Scientist: The target is a DinB family protein from Alphaproteobacteria, possibly just one domain of it.

Target sequence: MHADHADGMDHAVPDKDRPAGSALLTEPGQGAFAALSEVVRVLEADPNTNWSRVDLAGLRAHLVDMDRLISDTVVTETELPNGLSASATGDVETTTTLRRMVPAHAAQLAKDDRWRVESLEIDDGMELRVTSEDPAAIARIKGLGFFGLMASQEHHREHHLMMARGEDANVH

Starting binder, a 63-residue minibinder: DDDDDASIDELMDRVERAFLRVARRMLERSGKGRSRRENERLFALLFFFFMNYLYDFLSKVFS

Structure prediction before any mutation:
């Protein structure tokens, strides 16, 4: 019975005038709420938190953007002779988010001297190209693929886990 | 250790784990019809975007 959806205590949620029908039909915010709760616990645990700078509404909006990216973004991957091209495309709002975020990611990836990175605006999103003139680097790019190239940026996470365990981190 | 004020690393670990769960659930709910490789690409994109935003957010709050 659809009546449970229309019963909508969610319509009375203090969450502004966002389209209640859309929010009621999906639960994109359910995961966002759990993540925000963990952030709040961390902020409350630190006595040095500058509460005047905390913008949880902004953080929530970012998580909603992430949910939109998952729902609407299409990532396609094409081999190039000298590397890899990946495009991320979506609707107008998704395109706006992608055009803000992909260049920052490209800049991080470009810090690696083994390859050349370009981010290019395309009609419905962004294209990321990773190339090299070195055959060994080309093979690595193709072997890693888009997922592997993105995952290579998770080095800080491994470092944090090693430090949390009290082992020397690979920080040299 | 549970009683210690969270270090920057511990804060990142707590939130990273929560967001990993969020990202996996989002992919599982929306992954209908996508290949395993497509899901992996979206997961990487989503996680990286979140982590960059989160680091920036926390640095402003704790600085």
């Amino acid at each position: 019975m659809h009546a449970d959806h229309a019963d909508g205590m969610d319509h009375a949620v203090p969450d502004k005038d966002r389209p209640a029908g859309s929010a009621l039909l999906t639960e994109p915010g359910q995961g966002a709420f759990a993540a925000l709760s963990e952030v709040v616990r961390v902020l409350e645990a630190d006595p040095n938190t500058n509460w005047s700078r905390v913008d949880l509404a902004g953080l929530r909006a970012h998580l909603v953007d992430m949910d939109r990216l998952i729902s609407d973004t299409v990532v396609t991957e094409t081999e190039l002779p000298n590397g890899l091209s990946a495009s991320a495309t979506g609707d107008v709002e998704t395109t706006t988010t992608l055009r803000r975020m992909v260049p920052a990611h490209a800049a991080q990836l470009a810090k690696d001297d083994r390859w050349r990175v370009e981010s290019l605006e395309i009609d419905d999103g962004m294209e990321l190209r990773v190339t090299s003139e070195d055959p060994a680097a080309i093979a690595r790019i193709k072997g890693l693929g888009f997922f592997g190239l993105m995952a290579s940026q998770e080095h800080h996470r491994e470092h944090h886990l090693m430090m949390a365990r009290g082992e020397d981190a690979n920080v040299h | 250790d549970d009683d210690d004020d969270a270090s920057i690393d511990e804060l990142m670990d707590r939130v990273e784990r929560a967001f990993l769960r969020v990202a996996r659930r989002m992919l599982e709910r929306s992954g209908k019809g996508r290949s395993r490789r497509e899901n992996e690409r979206l997961f990487a994109l989503l996680f990286f975007f979140f982590m960059n935003y989160l680091y920036d957010f926390l640095s402003k709050v704790f600085s």

What is the site like?

Colleague: It is mostly helical, with hydrophobic target residues such as Val39, Leu59, Met66, Ile70 and Phe147 alongside charged ones such as Glu38 and Arg157. The binder meets it with two helices. All structures and outcomes here are computed, so real binding may differ.

Scientist: Each trial edits the incumbent, the best binder so far. Is L45F with F49L likely to harm binding?

Colleague: No, it likely helps, and both edits carry forward. On the binder's second helix, Leu45 rests on target Phe146, whereas Phe45 meets Phe147 and Met150. The smaller Leu49 keeps target Met66 and Met101 but gives up Leu69 and Val102. The pose shifts, so moving the ring may suit this hydrophobic patch, though neither edit can be credited alone.

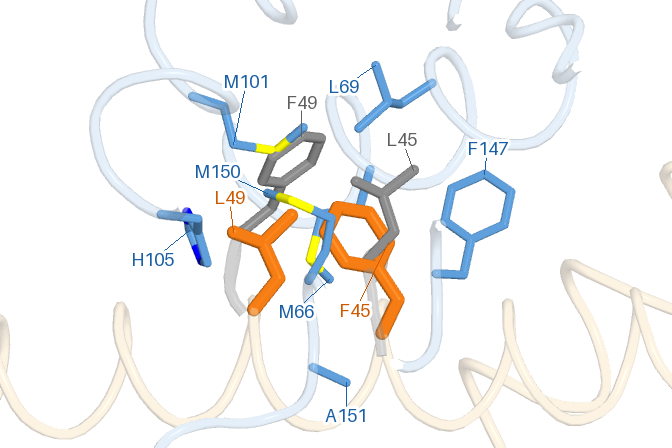
L45F and F49L near target Met66, Met101, Phe147 and Met150, with old side chains gray, new ones orange and target residues blue. In every panel, a dashed line is a polar contact in that particular model; the text follows the consensus of the predictions, so the two can differ.

Scientist: What's the likely effect of R41E with Y55E?

Colleague: Likely a loss in binding. Binder Arg41 forms a salt bridge with target Glu77 and hydrogen bonds to the Gly143 and Leu144 backbone, while binder Tyr55 lies against target His160 and Leu161. The variant has no reliable pose. Glutamate can replace neither arginine's hydrogen-bond donors nor tyrosine's ring, so either edit could be responsible.

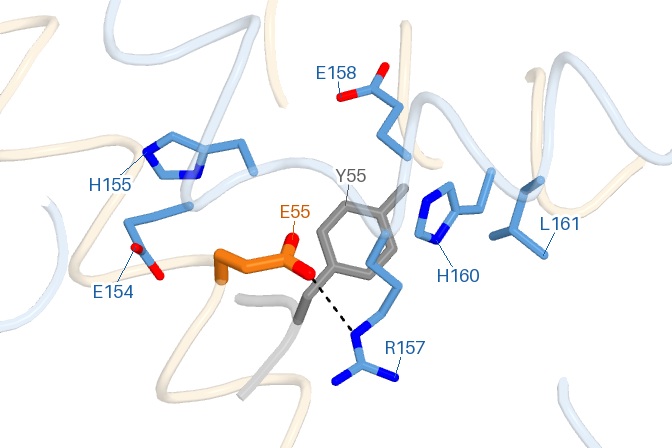
Y55E beside target Arg157, His160 and Leu161.

Scientist: Does the M12R and F57M variant lose or gain affinity relative to the incumbent?

Colleague: It is predicted to lose affinity. Met12, on the binder's first helix, touches target Val42 and Leu161, and Phe57, on the second, touches target Asp55 and Leu59. No convincing complex emerges. A charge between hydrophobic side chains may be costly, but the edits aren't separated.

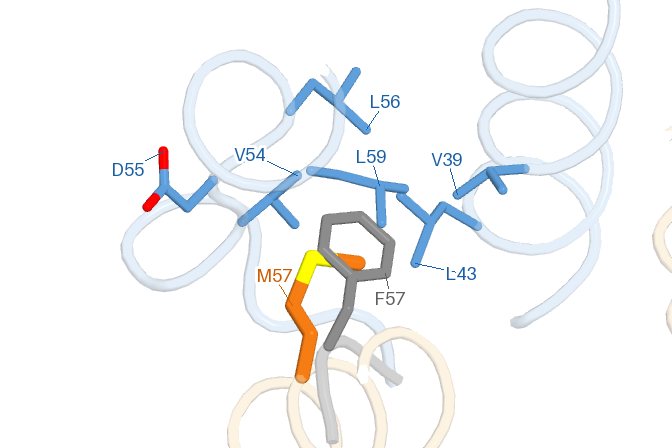
F57M near target Leu43, Asp55 and Leu59.

Scientist: Is M12L likely to be harmful?

Colleague: No, likely neutral, so the incumbent keeps Met12. Leucine holds on to target Val42 and lets go of Leu161, suggesting that a shorter hydrophobic side chain is enough here.

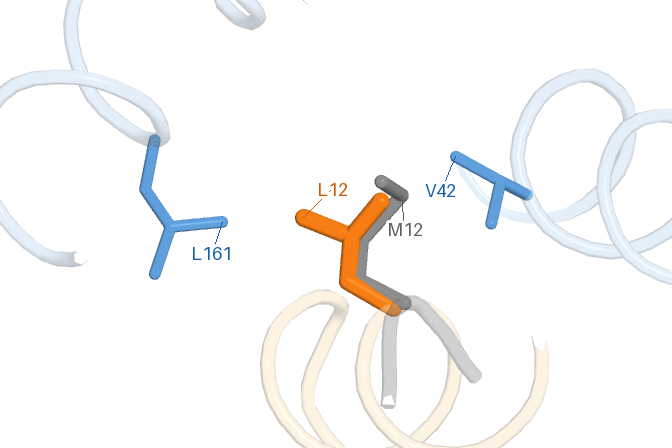
M12L with target Val42 and Leu161.

Scientist: What should we expect from L42F?

Colleague: Likely a large loss in binding. Leu42, on the binder's second helix, nestles against target Ile70 and Phe147. With phenylalanine the binder can't be placed confidently, perhaps because the rigid ring is too bulky for that space.

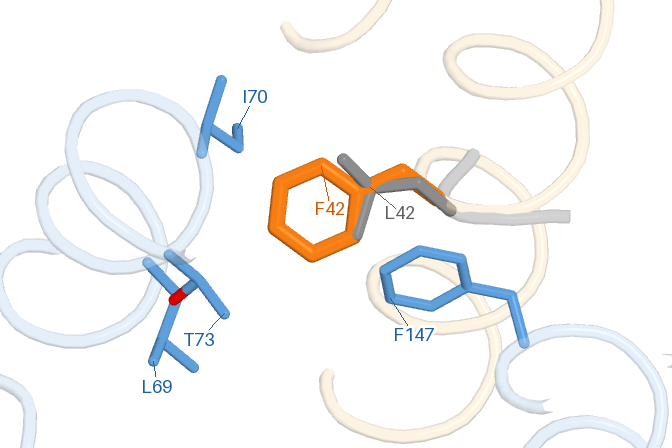
L42F among target Leu69, Ile70, Thr73 and Phe147.

Scientist: Does affinity rise or fall with A18H and R37H?

Colleague: It is expected to fall. Binder Ala18 sits against target Ala35, while binder Arg37 only grazes target Gly143. The modelled pose becomes uncertain. Histidine could crowd the close alanine-to-alanine contact, though R37H may contribute.

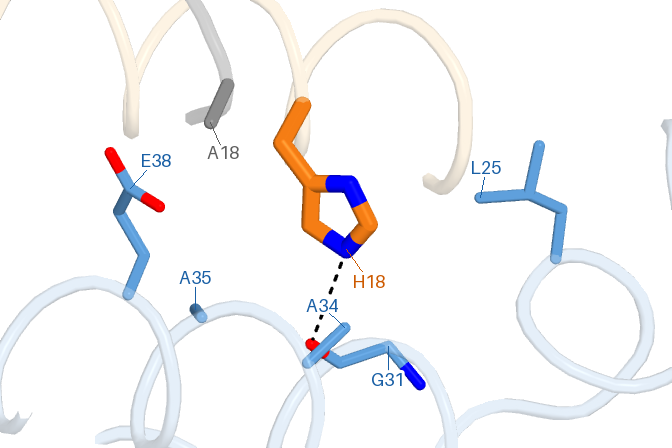
A18H near target Gly31, Ala35 and Glu38.

Scientist: Is V22F likely to hurt?

Colleague: No, likely neutral, and Val22 stays. This first-helix valine touches target Gly31, and phenylalanine also reaches Pro28, Ala32 and Leu63. There seems to be room for a ring, but the added contact brings no predicted benefit.

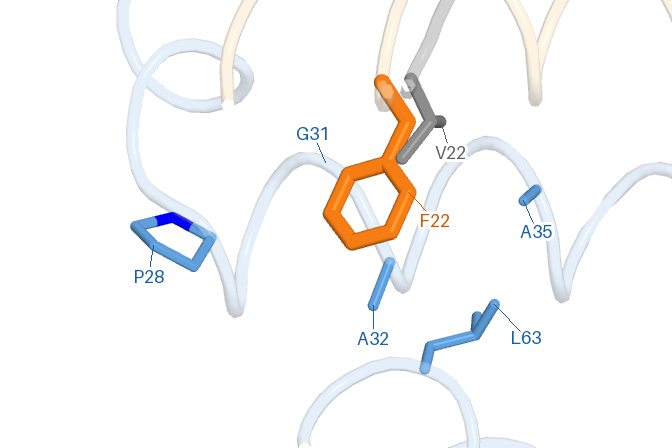
V22F with target Pro28, Gly31, Ala32 and Leu63.

Scientist: What's the likely effect of M26N with F45V?

Colleague: Likely a large loss, with no dependable pose. Binder Met26 lies on target Leu63 and Asp67, and binder Phe45 on target Phe147 and Met150. Asparagine is shorter and polar, and valine lacks the ring's reach, so both plausibly remove hydrophobic packing.

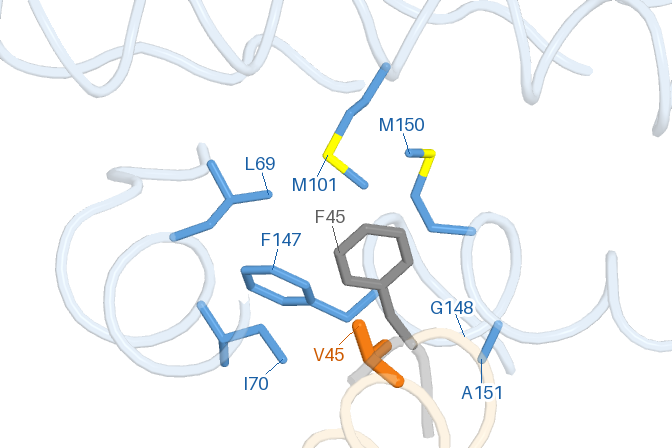
F45V near target Leu69, Met101, Phe147 and Met150.

Scientist: Does the L46I and Y55L variant lose or gain affinity?

Colleague: It loses predicted affinity. Binder Ile46 touches target Met66 and Ile70 just as leucine does, but Leu55 makes no lasting contact in place of tyrosine's with target His160 and Leu161. Binder Leu27 also leaves target Ile70. The missing ring is a reasonable suspect, though isoleucine's branching could matter too.

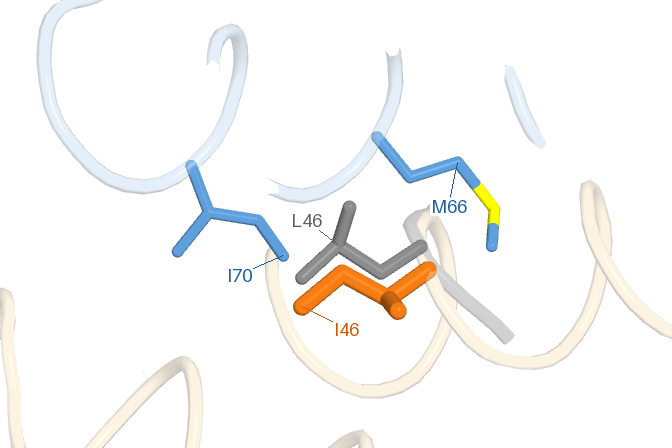
L46I against target Met66 and Ile70.

Scientist: Is K60E likely to be harmful?

Colleague: Yes, likely very harmful. Lys60, near the end of the binder's second helix, just brushes target Arg53, yet glutamate leaves no credible pose. The contacts don't explain this, since an acid might seem to suit an arginine neighbour.

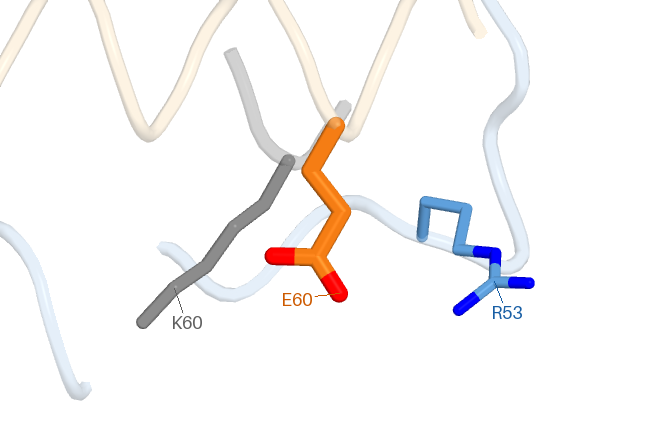
K60E beside target Arg53.

Scientist: What is R29Y likely to do?

Colleague: Likely weaken binding. Arg29, late in the binder's first helix, rests on target Ala23, and with tyrosine the placement is doubtful. Charge or flexibility may matter, but that contact alone says little.

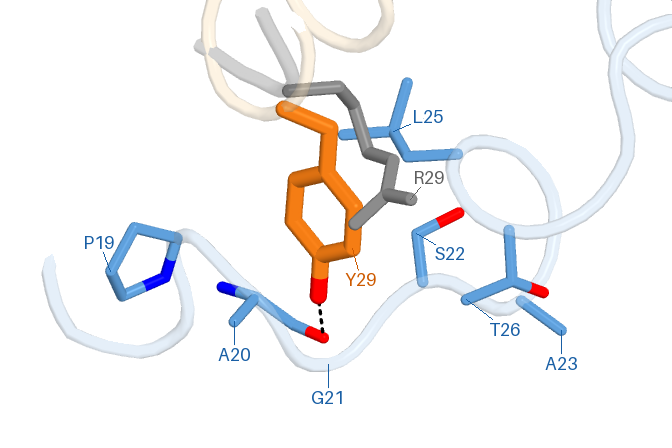
R29Y near target Ser22, Ala23 and Leu25.

Scientist: Do V22A and V61N raise or lower affinity?

Colleague: They are predicted to lower it sharply. Binder Val22 covers target Gly31. Binder Val61 makes a backbone-to-backbone hydrogen bond with target Asn50 and leans on Arg53 and Val54. The variant finds no trustworthy pose, possibly because both edits take away hydrophobic surface.

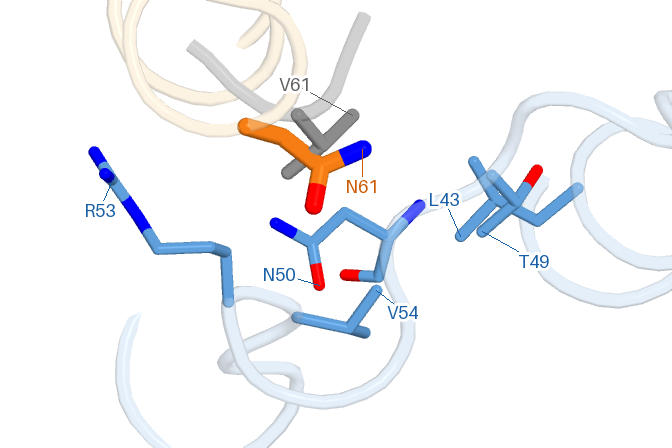
V61N near target Asn50, Arg53 and Val54.

Scientist: Is F47Y with F48M likely to harm binding?

Colleague: No, it is likely beneficial, and both edits join the incumbent. Binder position 47 has no steady contact with either ring. At 48, phenylalanine touches target Ala151 and methionine touches Gln153. Binder Phe19 trades target Ala35 for Met66, and binder Leu42 loses Ile70. Flexible methionine may fit better, or tyrosine's hydroxyl may suit an exposed spot, but neither is tested alone.

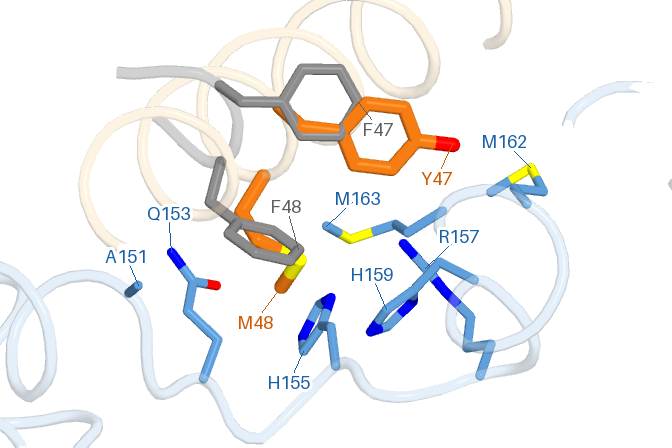
F47Y and F48M near target Ala151, Gln153 and His155.

Scientist: What's the likely effect of R25E?

Colleague: Likely no real change, so Arg25 remains. On the binder's first helix, its salt bridge with target Glu27 gives way to a hydrogen bond with the Gly31 backbone, and binder Phe19 returns from target Met66 to Ala35. That salt bridge appears dispensable.

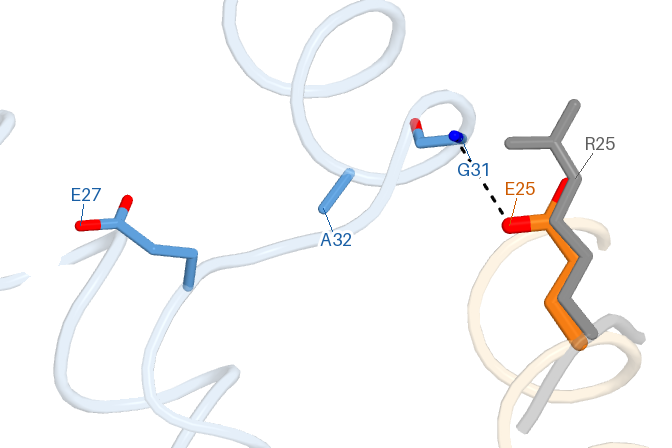
R25E with target Glu27, Gly31 and Ala32.

Scientist: Does the V61A variant lose or gain affinity?

Colleague: It loses a great deal in the prediction. Binder Ala61 keeps the backbone bond to target Asn50 but no longer reaches Val54. The pose shifts, and first-helix Leu11, Met12 and Arg14 lose their packing on target Arg41, Val42 and Glu38, although new contacts form further along. Valine's side chain may anchor the binder, which would also fit the V61N result.

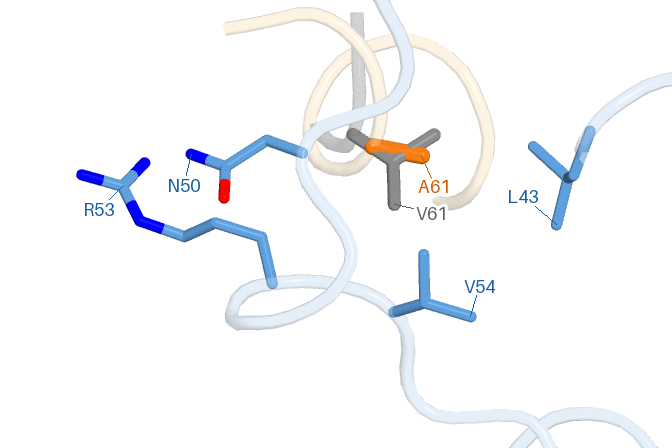
V61A near target Leu43, Asn50 and Val54.

Scientist: Is F57L likely to be harmful?

Colleague: No, likely beneficial, and it carries forward. In the incumbent, binder Phe57 touches target Leu43 and Asp55, whereas Leu57 settles against Leu59. A compact, branched side chain may fit this hydrophobic recess better. The earlier methionine came with M12R, so it says little about size.

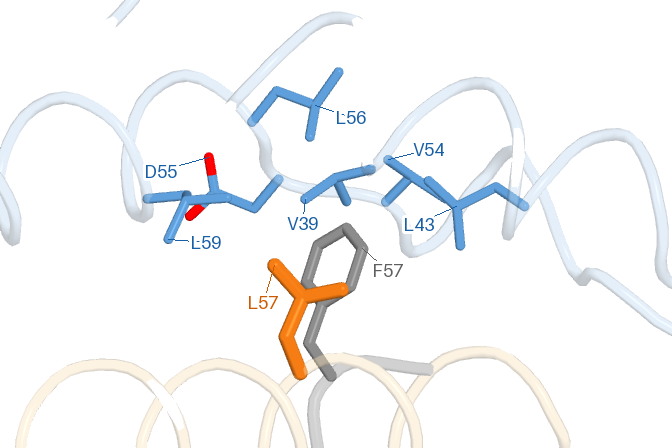
F57L among target Val39, Leu43, Asp55 and Leu59.

Scientist: What should we expect from S7K?

Colleague: Likely a loss in binding. Ser7, in the loop before the binder's first helix, has no stable contact, and lysine forms a salt bridge with target Asp46. But the pose moves, and binder Leu11 and Met12 come off target Arg41 and Val42. The bridge and other new contacts apparently don't make up for that displacement.

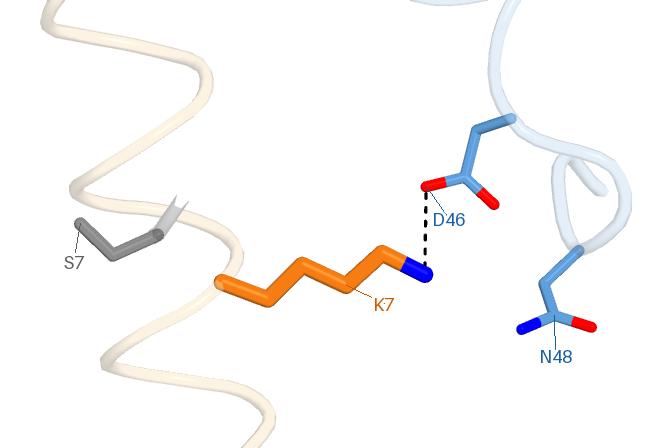
S7K near target Asp46 and Asn48, with the old binder laid onto the new pose.

Scientist: Does affinity rise or fall with M26I and Y53F?

Colleague: It is predicted to fall steeply, leaving no reliable pose. Binder Met26 now spans target Met66, Asp67 and Ile70. Binder Tyr53 hydrogen bonds to the target's Gly58 backbone and lies against Leu59 and His62. Phenylalanine lacks the hydroxyl and isoleucine has less reach, so either could be the cause.

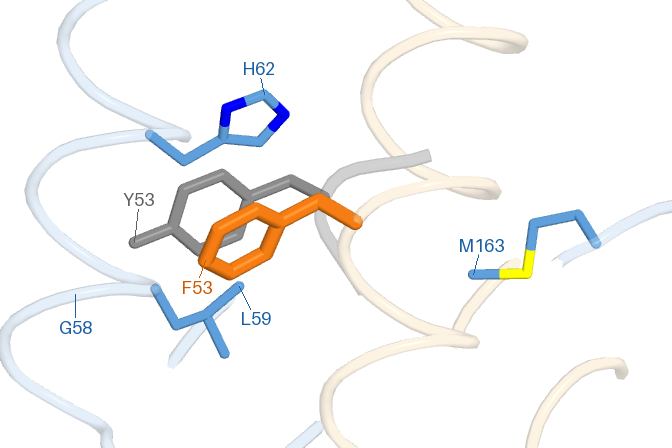
Y53F beside target Gly58, Leu59 and His62.

Scientist: Which design is best overall?

Colleague: The one carrying L45F, F47Y, F48M, F49L and F57L. It is predicted to bind far better than the start, with a confidently modelled interface.

Final binder: DDDDDASIDELMDRVERAFLRVARRMLERSGKGRSRRENERLFAFLYMLFMNYLYDLLSKVFS

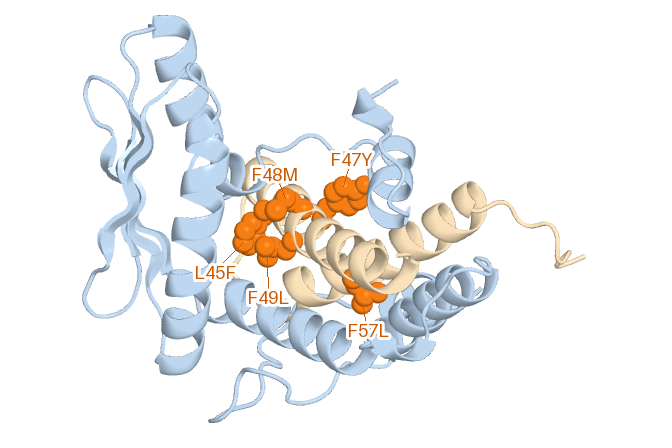
The whole final complex, with the target pale blue, the binder pale orange and side chains that differ from the start as orange spheres.

Scientist: So what does this target want from a binder?

Colleague: The predictions favor closely fitted hydrophobic side chains along the binder's second helix. Single edits support Leu42 against target Phe147, Leu57 against Leu59, and Val61 against Val54. Paired edits support an aromatic at 45 with leucine at 49, around target Met101, Phe147 and Met150, and Tyr47 with Met48, the methionine lying by target Gln153.

With less certainty, they favor keeping binder Arg41 and Tyr53 for hydrogen bonds to the target backbone, Tyr55 over target His160 and Leu161, a small residue at 18, and Met26 by target Ile70. Binder position 12 accepts methionine or leucine, 22 valine or phenylalanine, and 25 either charge.

They disfavor a ring at 42, alanine at 61, glutamate at 60, tyrosine at 29 and lysine at 7, whose new salt bridge comes with displaced packing on the first helix.